# Shaping a minibinder for a DUF306 domain-containing protein

The target is a DUF306 domain-containing protein, and the sequence used here may be just one domain of it. Its binding site combines a loop rich in aromatic residues with a strand surface where hydrophobic side chains lie between glutamates. All structures and effects on binding described here come from computational prediction, not laboratory measurement.

Target sequence: MIKLTSLFLAIALTTQCSQDETLRAYGAADRLWRLQELNGVTFSADTQLSFPEKEQVTVQGPCNRMSGTNKLPYPWFSFTLKSSTKKACPDLSQENIVIDALNNATLVEILNDVMILSNTEDLNMVFRAVD

Starting minibinder, 88 residues: MSIEEVEELIRAAKRQKTIYEARVKLYQYFIGKIKEKQEEEGGSSPEDEMDIMENSMEIEILEMLIEILEMIIETLEMIIEILEMMAQ

In silico complex, binder last:
């Protein structure tokens, strides 16, 4: 009896009628997100994410501007790189570390001006909004 | 209840569980930043003592929220198990 009642309550809480499950709808829209930390260590090479359209991800790295997609609904994340400029600069190795990390991210959370990309292992990327 | 309806409920419950798991990670991040700030500011002025007390209260609130979320996550795990048995 009690377990069945809890089941119905939990089901009701999970049956939201939302057609916009995108990361943009949950707080990413119209903001630039600067990478602050990678796996608990301050990340100094200037890197910014933005989400200009549904399913679109733009990455401004220290060397290159990159475009890709995330087609998963919040709270899941799966970055797929589609295009990139091909400039070399001193921080190219740091840029490659970021792209590697983005390719391994599977989870996203946003609260206020903080966005965290992570996975079920040890990846943790912390961004702050640059308003 | 049809098997398709049960499968939709499973998906929705798993999504909600994942949302709470991501929120726990975010709260853990905030706790870590508050603790780092305390370690850097180790002064003893009256203003510093007030900041330390406020930070400790924030950590306790965040820890309590994490405990609540973890209880909800456990409940969702049980609900998902029941729904998966119904889908067989």
């Amino acid at each position: 009896m009690i377990k069945l009642t809890s089941l119905f309550l939990a089901i009701a809480l999970t049956t939201q009628c939302s057609q916009d499950e995108t990361l943009r709808a949950y707080g990413a829209a119209d903001r630039l997100w600067r990478l602050q930390e990678l796996n608990g260590v301050t990340f100094s090479a200037d890197t910014q994410l933005s989400f200009p359209e549904k399913e679109q991800v733009t990455v401004q790295g220290p060397c290159n501007r990159m475009s890709g997609t995330n087609k998963l609904p919040y709270p899941w994340f799966s970055f797929t790189l589609k295009s990139s400029t091909k400039k070399a600069c001193p921080d190219l190795s740091q840029e490659n570390i970021v792209i590697d990390a983005l390719n391994n991210a599977t989870l996203v959370e946003i609260l206020n001006d903080v966005m965290i990309l992570s996975n079920t292992e040890d990846l943790n990327m912390v961004f702050r909004a640059v308003d | 209840m049809s098997i398709e309806e049960v499968e939709e409920l499973i998906r929705a419950a798993k999504r909600q569980k994942t949302i709470y798991e991501a929120r726990v990670k975010l709260y853990q991040y905030f706790i870590g930043k508050i603790k780092e700030k305390q370690e850097e500011e180790g002064g003893s002025s009256p203003e510093d003592e007030m900041d330390i007390m406020e930070n400790s209260m924030e950590i306790e609130i965040l820890e309590m929220l994490i405990e609540i979320l973890e209880m909800i996550i456990e409940t969702l795990e049980m609900i998902i198990e029941i729904l998966e048995m119904m889908a067989q």

The binder meets the site with its first helix. Binder R15, T18 and I19 lie against the target loop of Y74, P75 and W76, and binder A22 and R23 meet target E109. Further along, binder L26, Y29 and F30 cover the hydrophobic patch of target L111, V114, I116 and V126, while binder K33 forms a salt bridge with target E37. Each step mutates the best design so far and is judged against it.

## The strand surface

In step 1, the predicted change in binding for Y29->D is a decrease. Binder Y29 rests on target V114, I116 and V126, whereas the aspartate variant cannot be placed reliably on the target. A short, charged side chain probably makes a poor cover for this nonpolar surface. Y29 stays.

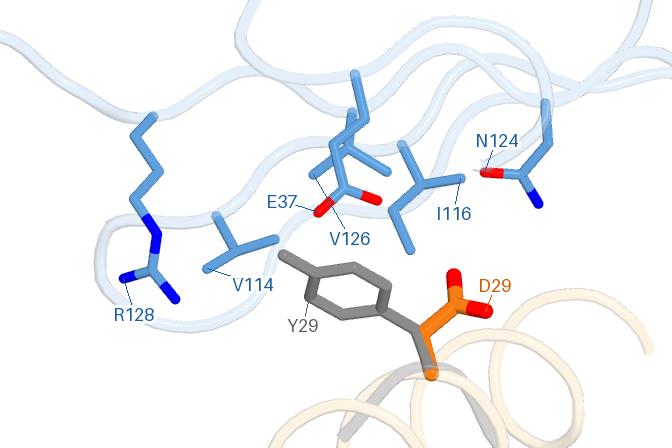
Y29->D overlaid on the earlier pose near target V114, I116 and V126, with the old side chain gray, the new one orange and target residues blue. Dashes in these pictures mark polar contacts in a single prediction; the description keeps to bonds found in a majority of the models.

In step 2, binding after A22->N is predicted to be reduced. Binder A22 sits against target E109, and with asparagine the pose becomes uncertain. The helix may pass too close to the strand here to accommodate a larger side chain, so the mutation is dropped.

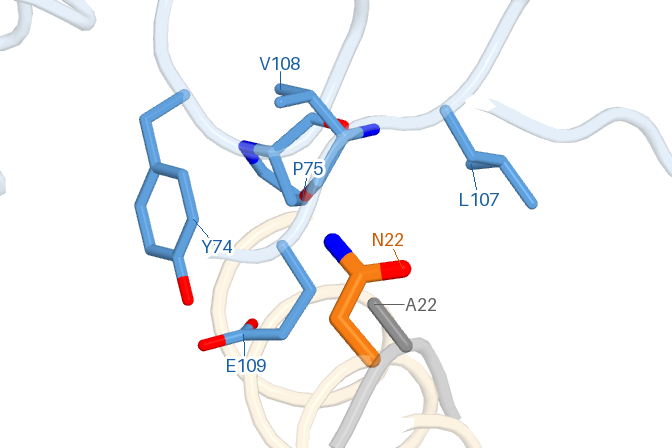
A22->N overlaid on the earlier pose, near target L107, V108 and E109.

## Beside the aromatic loop

Step 3 changes the binder by I19->F, and what follows is a predicted impairment of binding. Binder I19 contacts target Y74 and P75, but no dependable arrangement emerges with phenylalanine. Aromatic rings often pair well with tyrosine and proline, yet this rigid ring may not fit the available space. It is not kept.

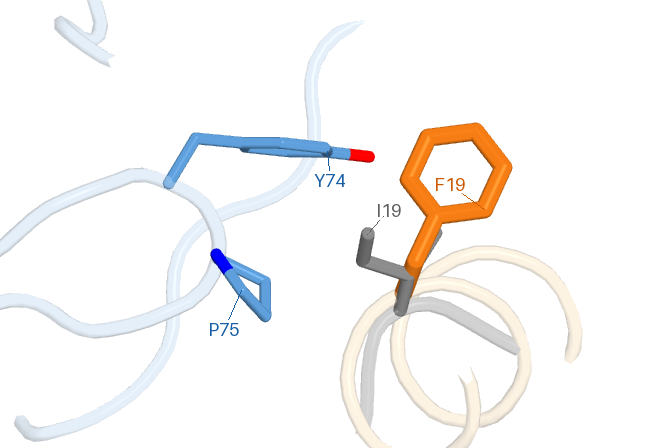
I19->F overlaid on the earlier pose, beside target Y74 and P75.

With I19->K in step 4, the modelled complex seems more tightly bound. Lysine still lies against target Y74 and P75, plausibly using its flexible carbon chain while its charge stays near water. The pose shifts: binder R23 gains packing against target E109, binder L26 reaches target I110, and binder R15 loses a hydrogen bond to target Y26. The benefit may come from this resettling of the helix. K19 is carried forward.

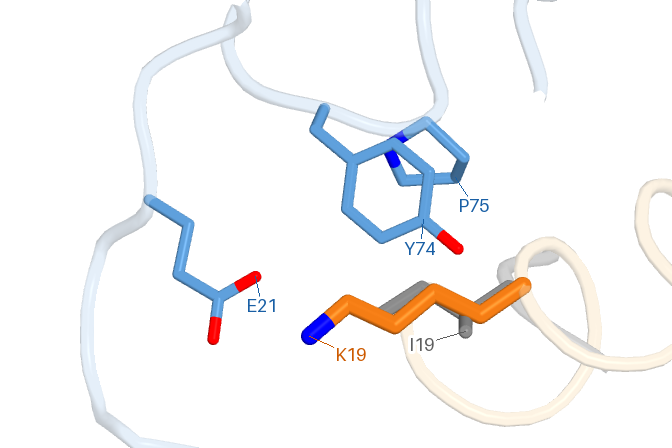
I19->K with target E21, Y74 and P75.

## The middle of the binding helix

The R23->H + Y29->R variant of step 5 is expected to bind far more weakly than the best design so far. Binder R23 forms a salt bridge with target E109 and packs against it and L111, while binder Y29 covers the hydrophobic patch. The variant has no trustworthy pose and is discarded. Removing the charge pair and putting a charge on the patch could both hurt, but their effects cannot be separated.

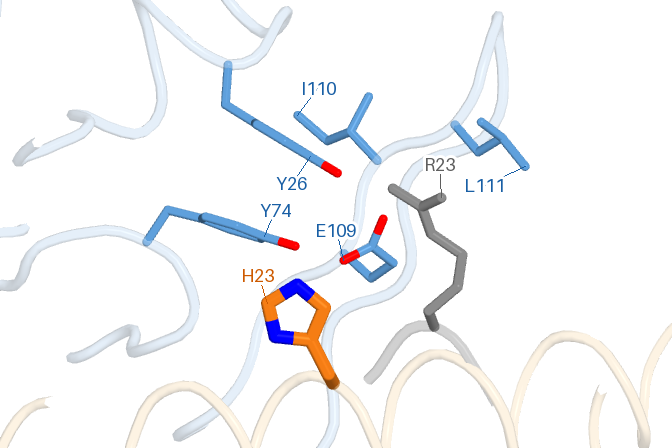
R23->H overlaid on the earlier pose, near target E109, I110 and L111.

For K25->R in step 6, the computed change in binding is essentially none. Binder K25 donates a hydrogen bond to the backbone of target N119, and arginine bonds to target S118 instead. This looks like an even trade of polar contacts, and K25 stays.

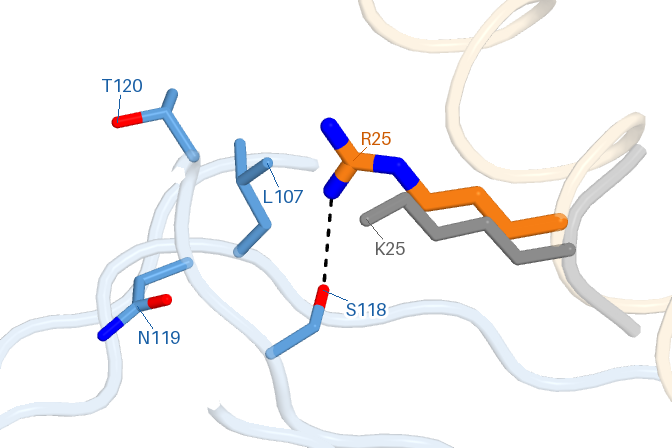
K25->R with target L107, S118, N119 and T120.

In step 7, binding after A22->G is predicted to improve. Alanine presses against target E109, whereas glycine only grazes it. Binder L26 gains contact with target V114, although binder R23 loses its packing against target E109. Glycine usually costs helix stability, but together with the asparagine result, this suggests that leaving room matters more here. G22 is kept.

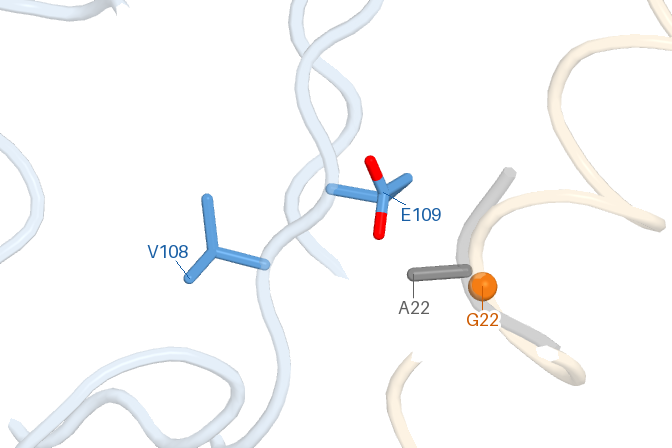
A22->G beside target V108 and E109.

Step 8 applies K25->R to the design that now carries G22, and the prediction is enhanced binding. In this background, lysine hydrogen-bonds to target S118, while arginine only brushes target L107 and S118. Elsewhere, binder Y29 gains a hydrogen bond to target E37, and binder L26 loses target V114. The arginine's own contacts do not explain the gain, but comparison with step 6 shows that a mutation can fare differently once its surroundings change. R25 is carried forward.

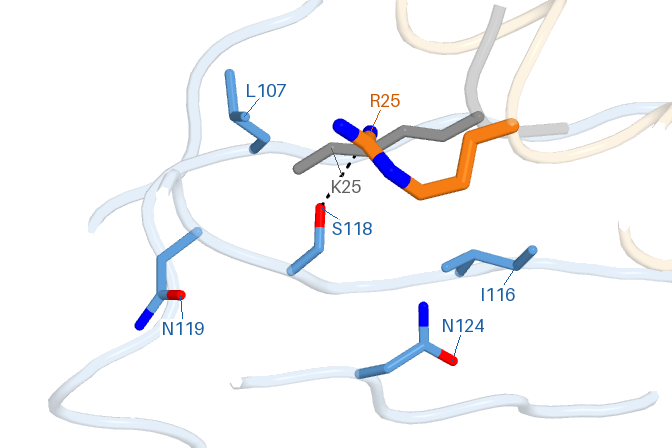
K25->R with target L107, I116, S118 and N124.

## The rim and the hydrophobic patch

With K14->E in step 9, the modelled complex seems about as tightly bound as before. Neither side chain keeps a steady contact with the target, which probably explains why reversing the charge matters so little. K14 stays.

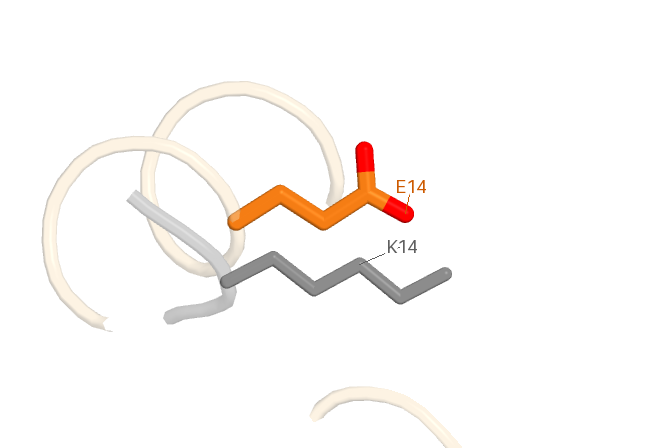
K14->E, with no target residue close enough to be drawn.

The R23->P + R25->S variant of step 10 is expected to bind much more weakly than the best design so far. Binder R23 has its salt bridge to target E109, packing against E109 and L111, and a hydrogen bond to the backbone of target I110. Binder R25 touches the target only lightly. The variant cannot be positioned with confidence and is rejected. Proline is the likelier culprit, since it removes a well-connected side chain and tends to break helices, but this step does not isolate it.

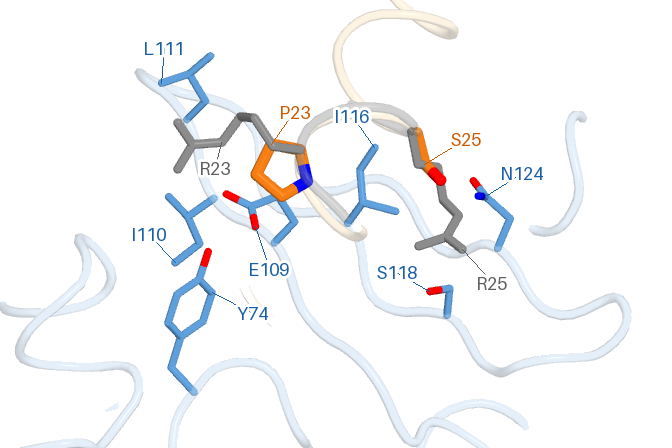
R23->P + R25->S overlaid on the earlier pose, near target E109, I110, L111 and S118.

In step 11, the predicted change in binding for L26->I + Y27->K is an increase. Binder I26 retains leucine's contacts with target E109, I110, L111 and I116 and adds V114. Binder K27 lies against target L111 as the tyrosine does, while binder Y29 loses its hydrogen bond to target E37. Isoleucine's branching may suit the patch better, though either mutation could be responsible. Both are kept.

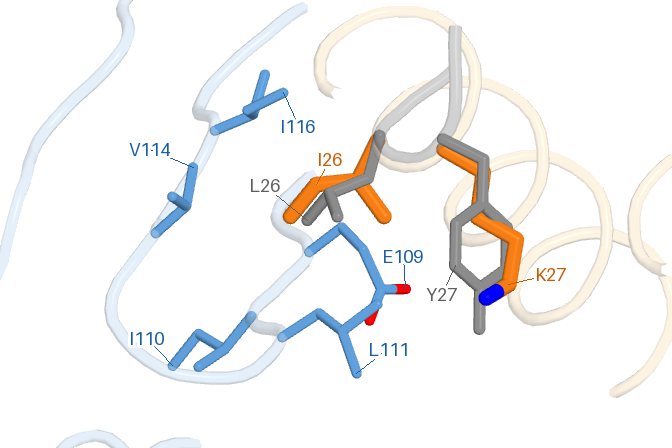
L26->I + Y27->K with target E109, I110, L111, V114 and I116.

In step 12, binding after Y29->I is predicted to be greatly reduced. Tyrosine spans target V114, I116 and V126, and the isoleucine variant finds no convincing pose. Since both aspartate and isoleucine fare poorly, the position seems to need more than an uncharged side chain, probably the reach and broad face of the ring. Y29 stays.

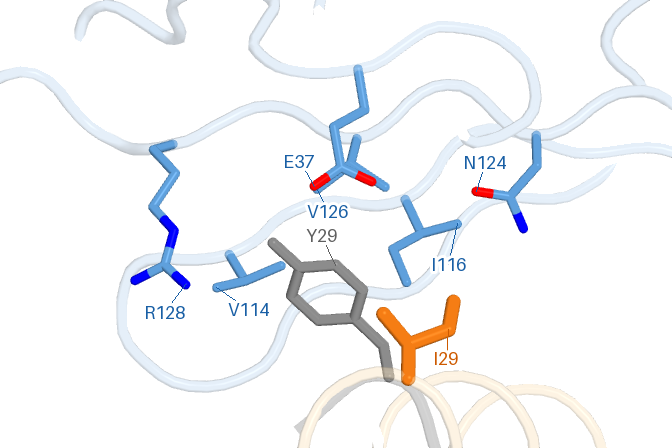
Y29->I overlaid on the earlier pose, near target V114, I116 and V126.

## The binder's second helix

Step 13 changes the binder by T75->Y, with no net effect predicted for binding. Binder T75 has no lasting contact with the target, and tyrosine merely skims target I2 and S6, outside the main site. Such a glancing touch presumably adds little, and the mutation is not adopted.

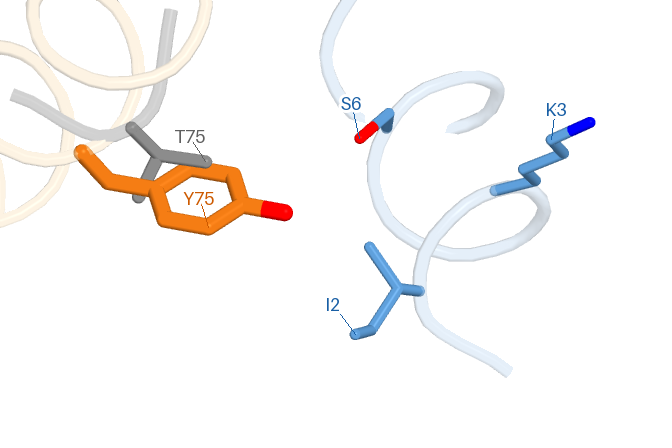
T75->Y with target I2, K3 and S6.

## Charge and packing along the strands

With G22->K + Y29->R in step 14, the modelled complex seems far more loosely bound. Binder G22 hardly meets target E109, and binder Y29 covers target V114, I116 and V126. No reliable pose remains after the changes. Although lysine could in principle pair with the glutamate, it may crowd a tight spot, and arginine brings charge to the nonpolar patch. The blame cannot be divided, and neither mutation is kept.

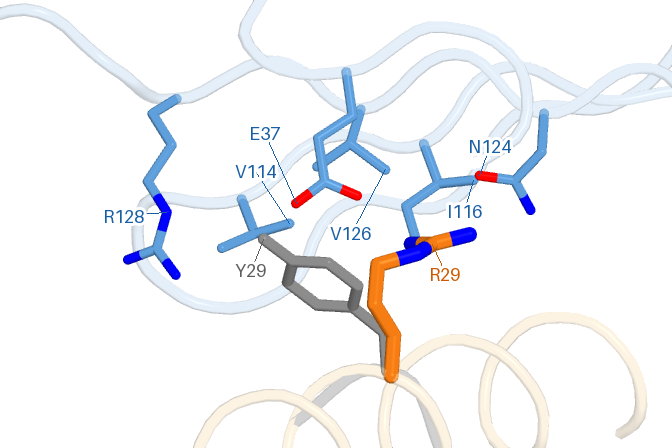
Y29->R overlaid on the earlier pose, near target E37, V114, I116 and V126.

The R23->I variant of step 15 is expected to bind more weakly than the best design so far. Arginine makes a salt bridge with target E109 and leans on target L111, whereas isoleucine scarcely reaches E109. Binder I26 also loses target V114, and binder F30 loses target L111. Binder K19 gains packing and a hydrogen bond with target Y26, apparently too little to compensate. R23 stays, and its charge pair may help seat the neighbouring hydrophobic residues.

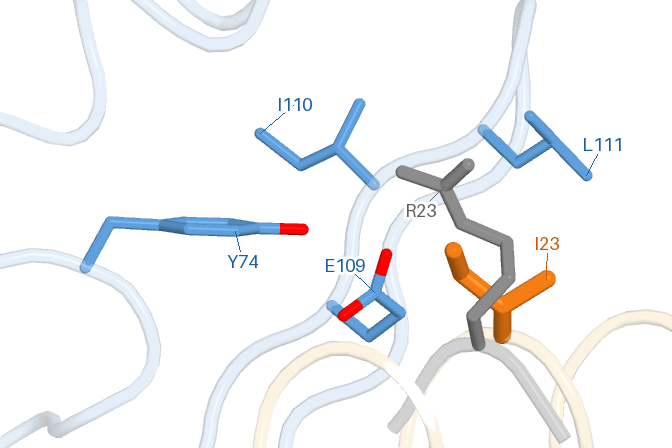
R23->I with target Y74, E109, I110 and L111.

For I26->K in step 16, the computed change in binding is a large decrease. Binder I26 nestles among target E109, I110, L111, V114 and I116, and the lysine variant has no well-defined placement. Burying a charge in this mostly nonpolar centre probably costs more than the nearby glutamate can repay. I26 stays.

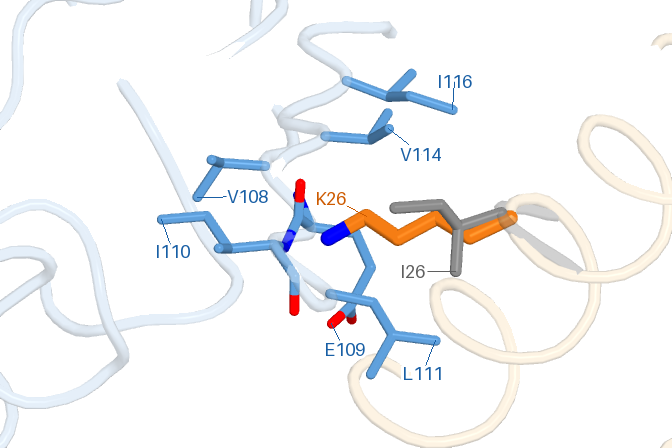
I26->K overlaid on the earlier pose, near target E109, L111, V114 and I116.

## Around the loop's tryptophan

In step 17, binding after R11->W is predicted to improve. Binder R11 has no persistent target contact, while tryptophan packs against target W76. Its large ring likely extends the interface by covering aromatic surface at the edge. W11 is carried forward.

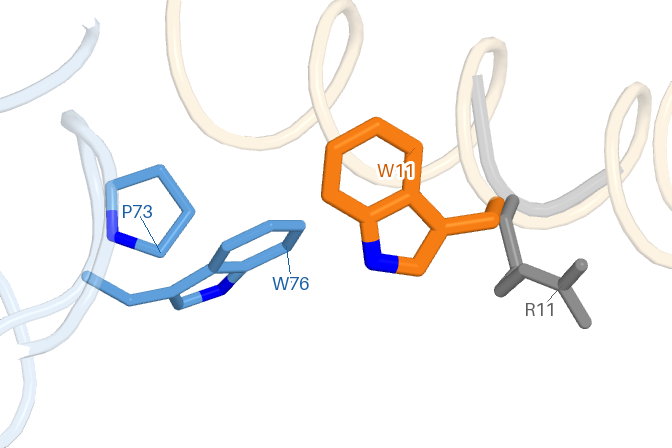
R11->W with target P73 and W76.

Step 18 changes the binder by R15->I, and the predicted consequence is impaired binding. Binder R15 forms a salt bridge with target E21, hydrogen-bonds to the backbone of target Y74 and lies along target P75 and W76. Isoleucine retains only the W76 contact. Binder K19 picks up a salt bridge with target E21, but this seemingly cannot replace arginine's mix of polar and nonpolar contacts. R15 stays.

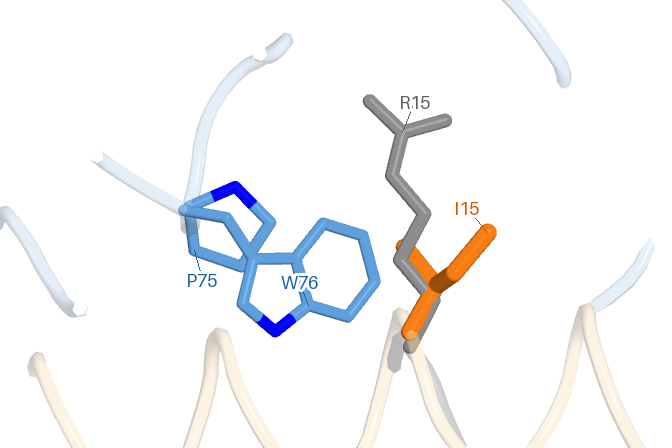
R15->I with the old binder overlaid on the new pose, beside target P75 and W76.

## The whole interface

The best design overall is the one from step 17, carrying R11->W + I19->K + A22->G + K25->R + L26->I + Y27->K. It is predicted to bind far better than the starting design, and its interface is modelled with confidence.

Final sequence: MSIEEVEELIWAAKRQKTKYEGRVRIKQYFIGKIKEKQEEEGGSSPEDEMDIMENSMEIEILEMLIEILEMIIETLEMIIEILEMMAQ

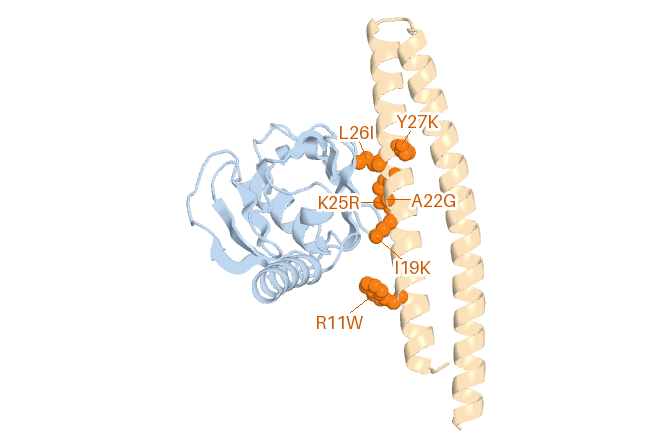
The whole final complex, with the target pale blue, the binder pale orange and side chains that differ from the start as orange spheres.

The predictions favor a helix that joins the target's aromatic loop to its strand surface. At the loop, they favor binder W11 against target W76, and binder R15 to reach target E21 and the Y74 backbone. Binder T18 adds packing, and at position 19 flexible lysine does better than isoleucine or phenylalanine.

Over the strands, they favor glycine at binder position 22 and arginine at 23, paired with target E109. The hydrophobic patch is best served by a branched nonpolar residue at binder position 26 and the tyrosine ring at 29, although I26 shows its advantage only in company with K27. Binder R25, hydrogen-bonded to target S118 in the final model, helps in a way that depends on context. Binder F30 on target L111 and V114, and binder K33 paired with target E37, complete the interface, though neither is varied.

The predictions argue against enlarging binder position 22, placing charge at 26 or 29, exchanging Y29 for a smaller hydrophobic residue, or giving up the arginines at 15 and 23. Mutations that make little or no contact with the target, as at binder positions 14 and 75, leave predicted binding about where it is.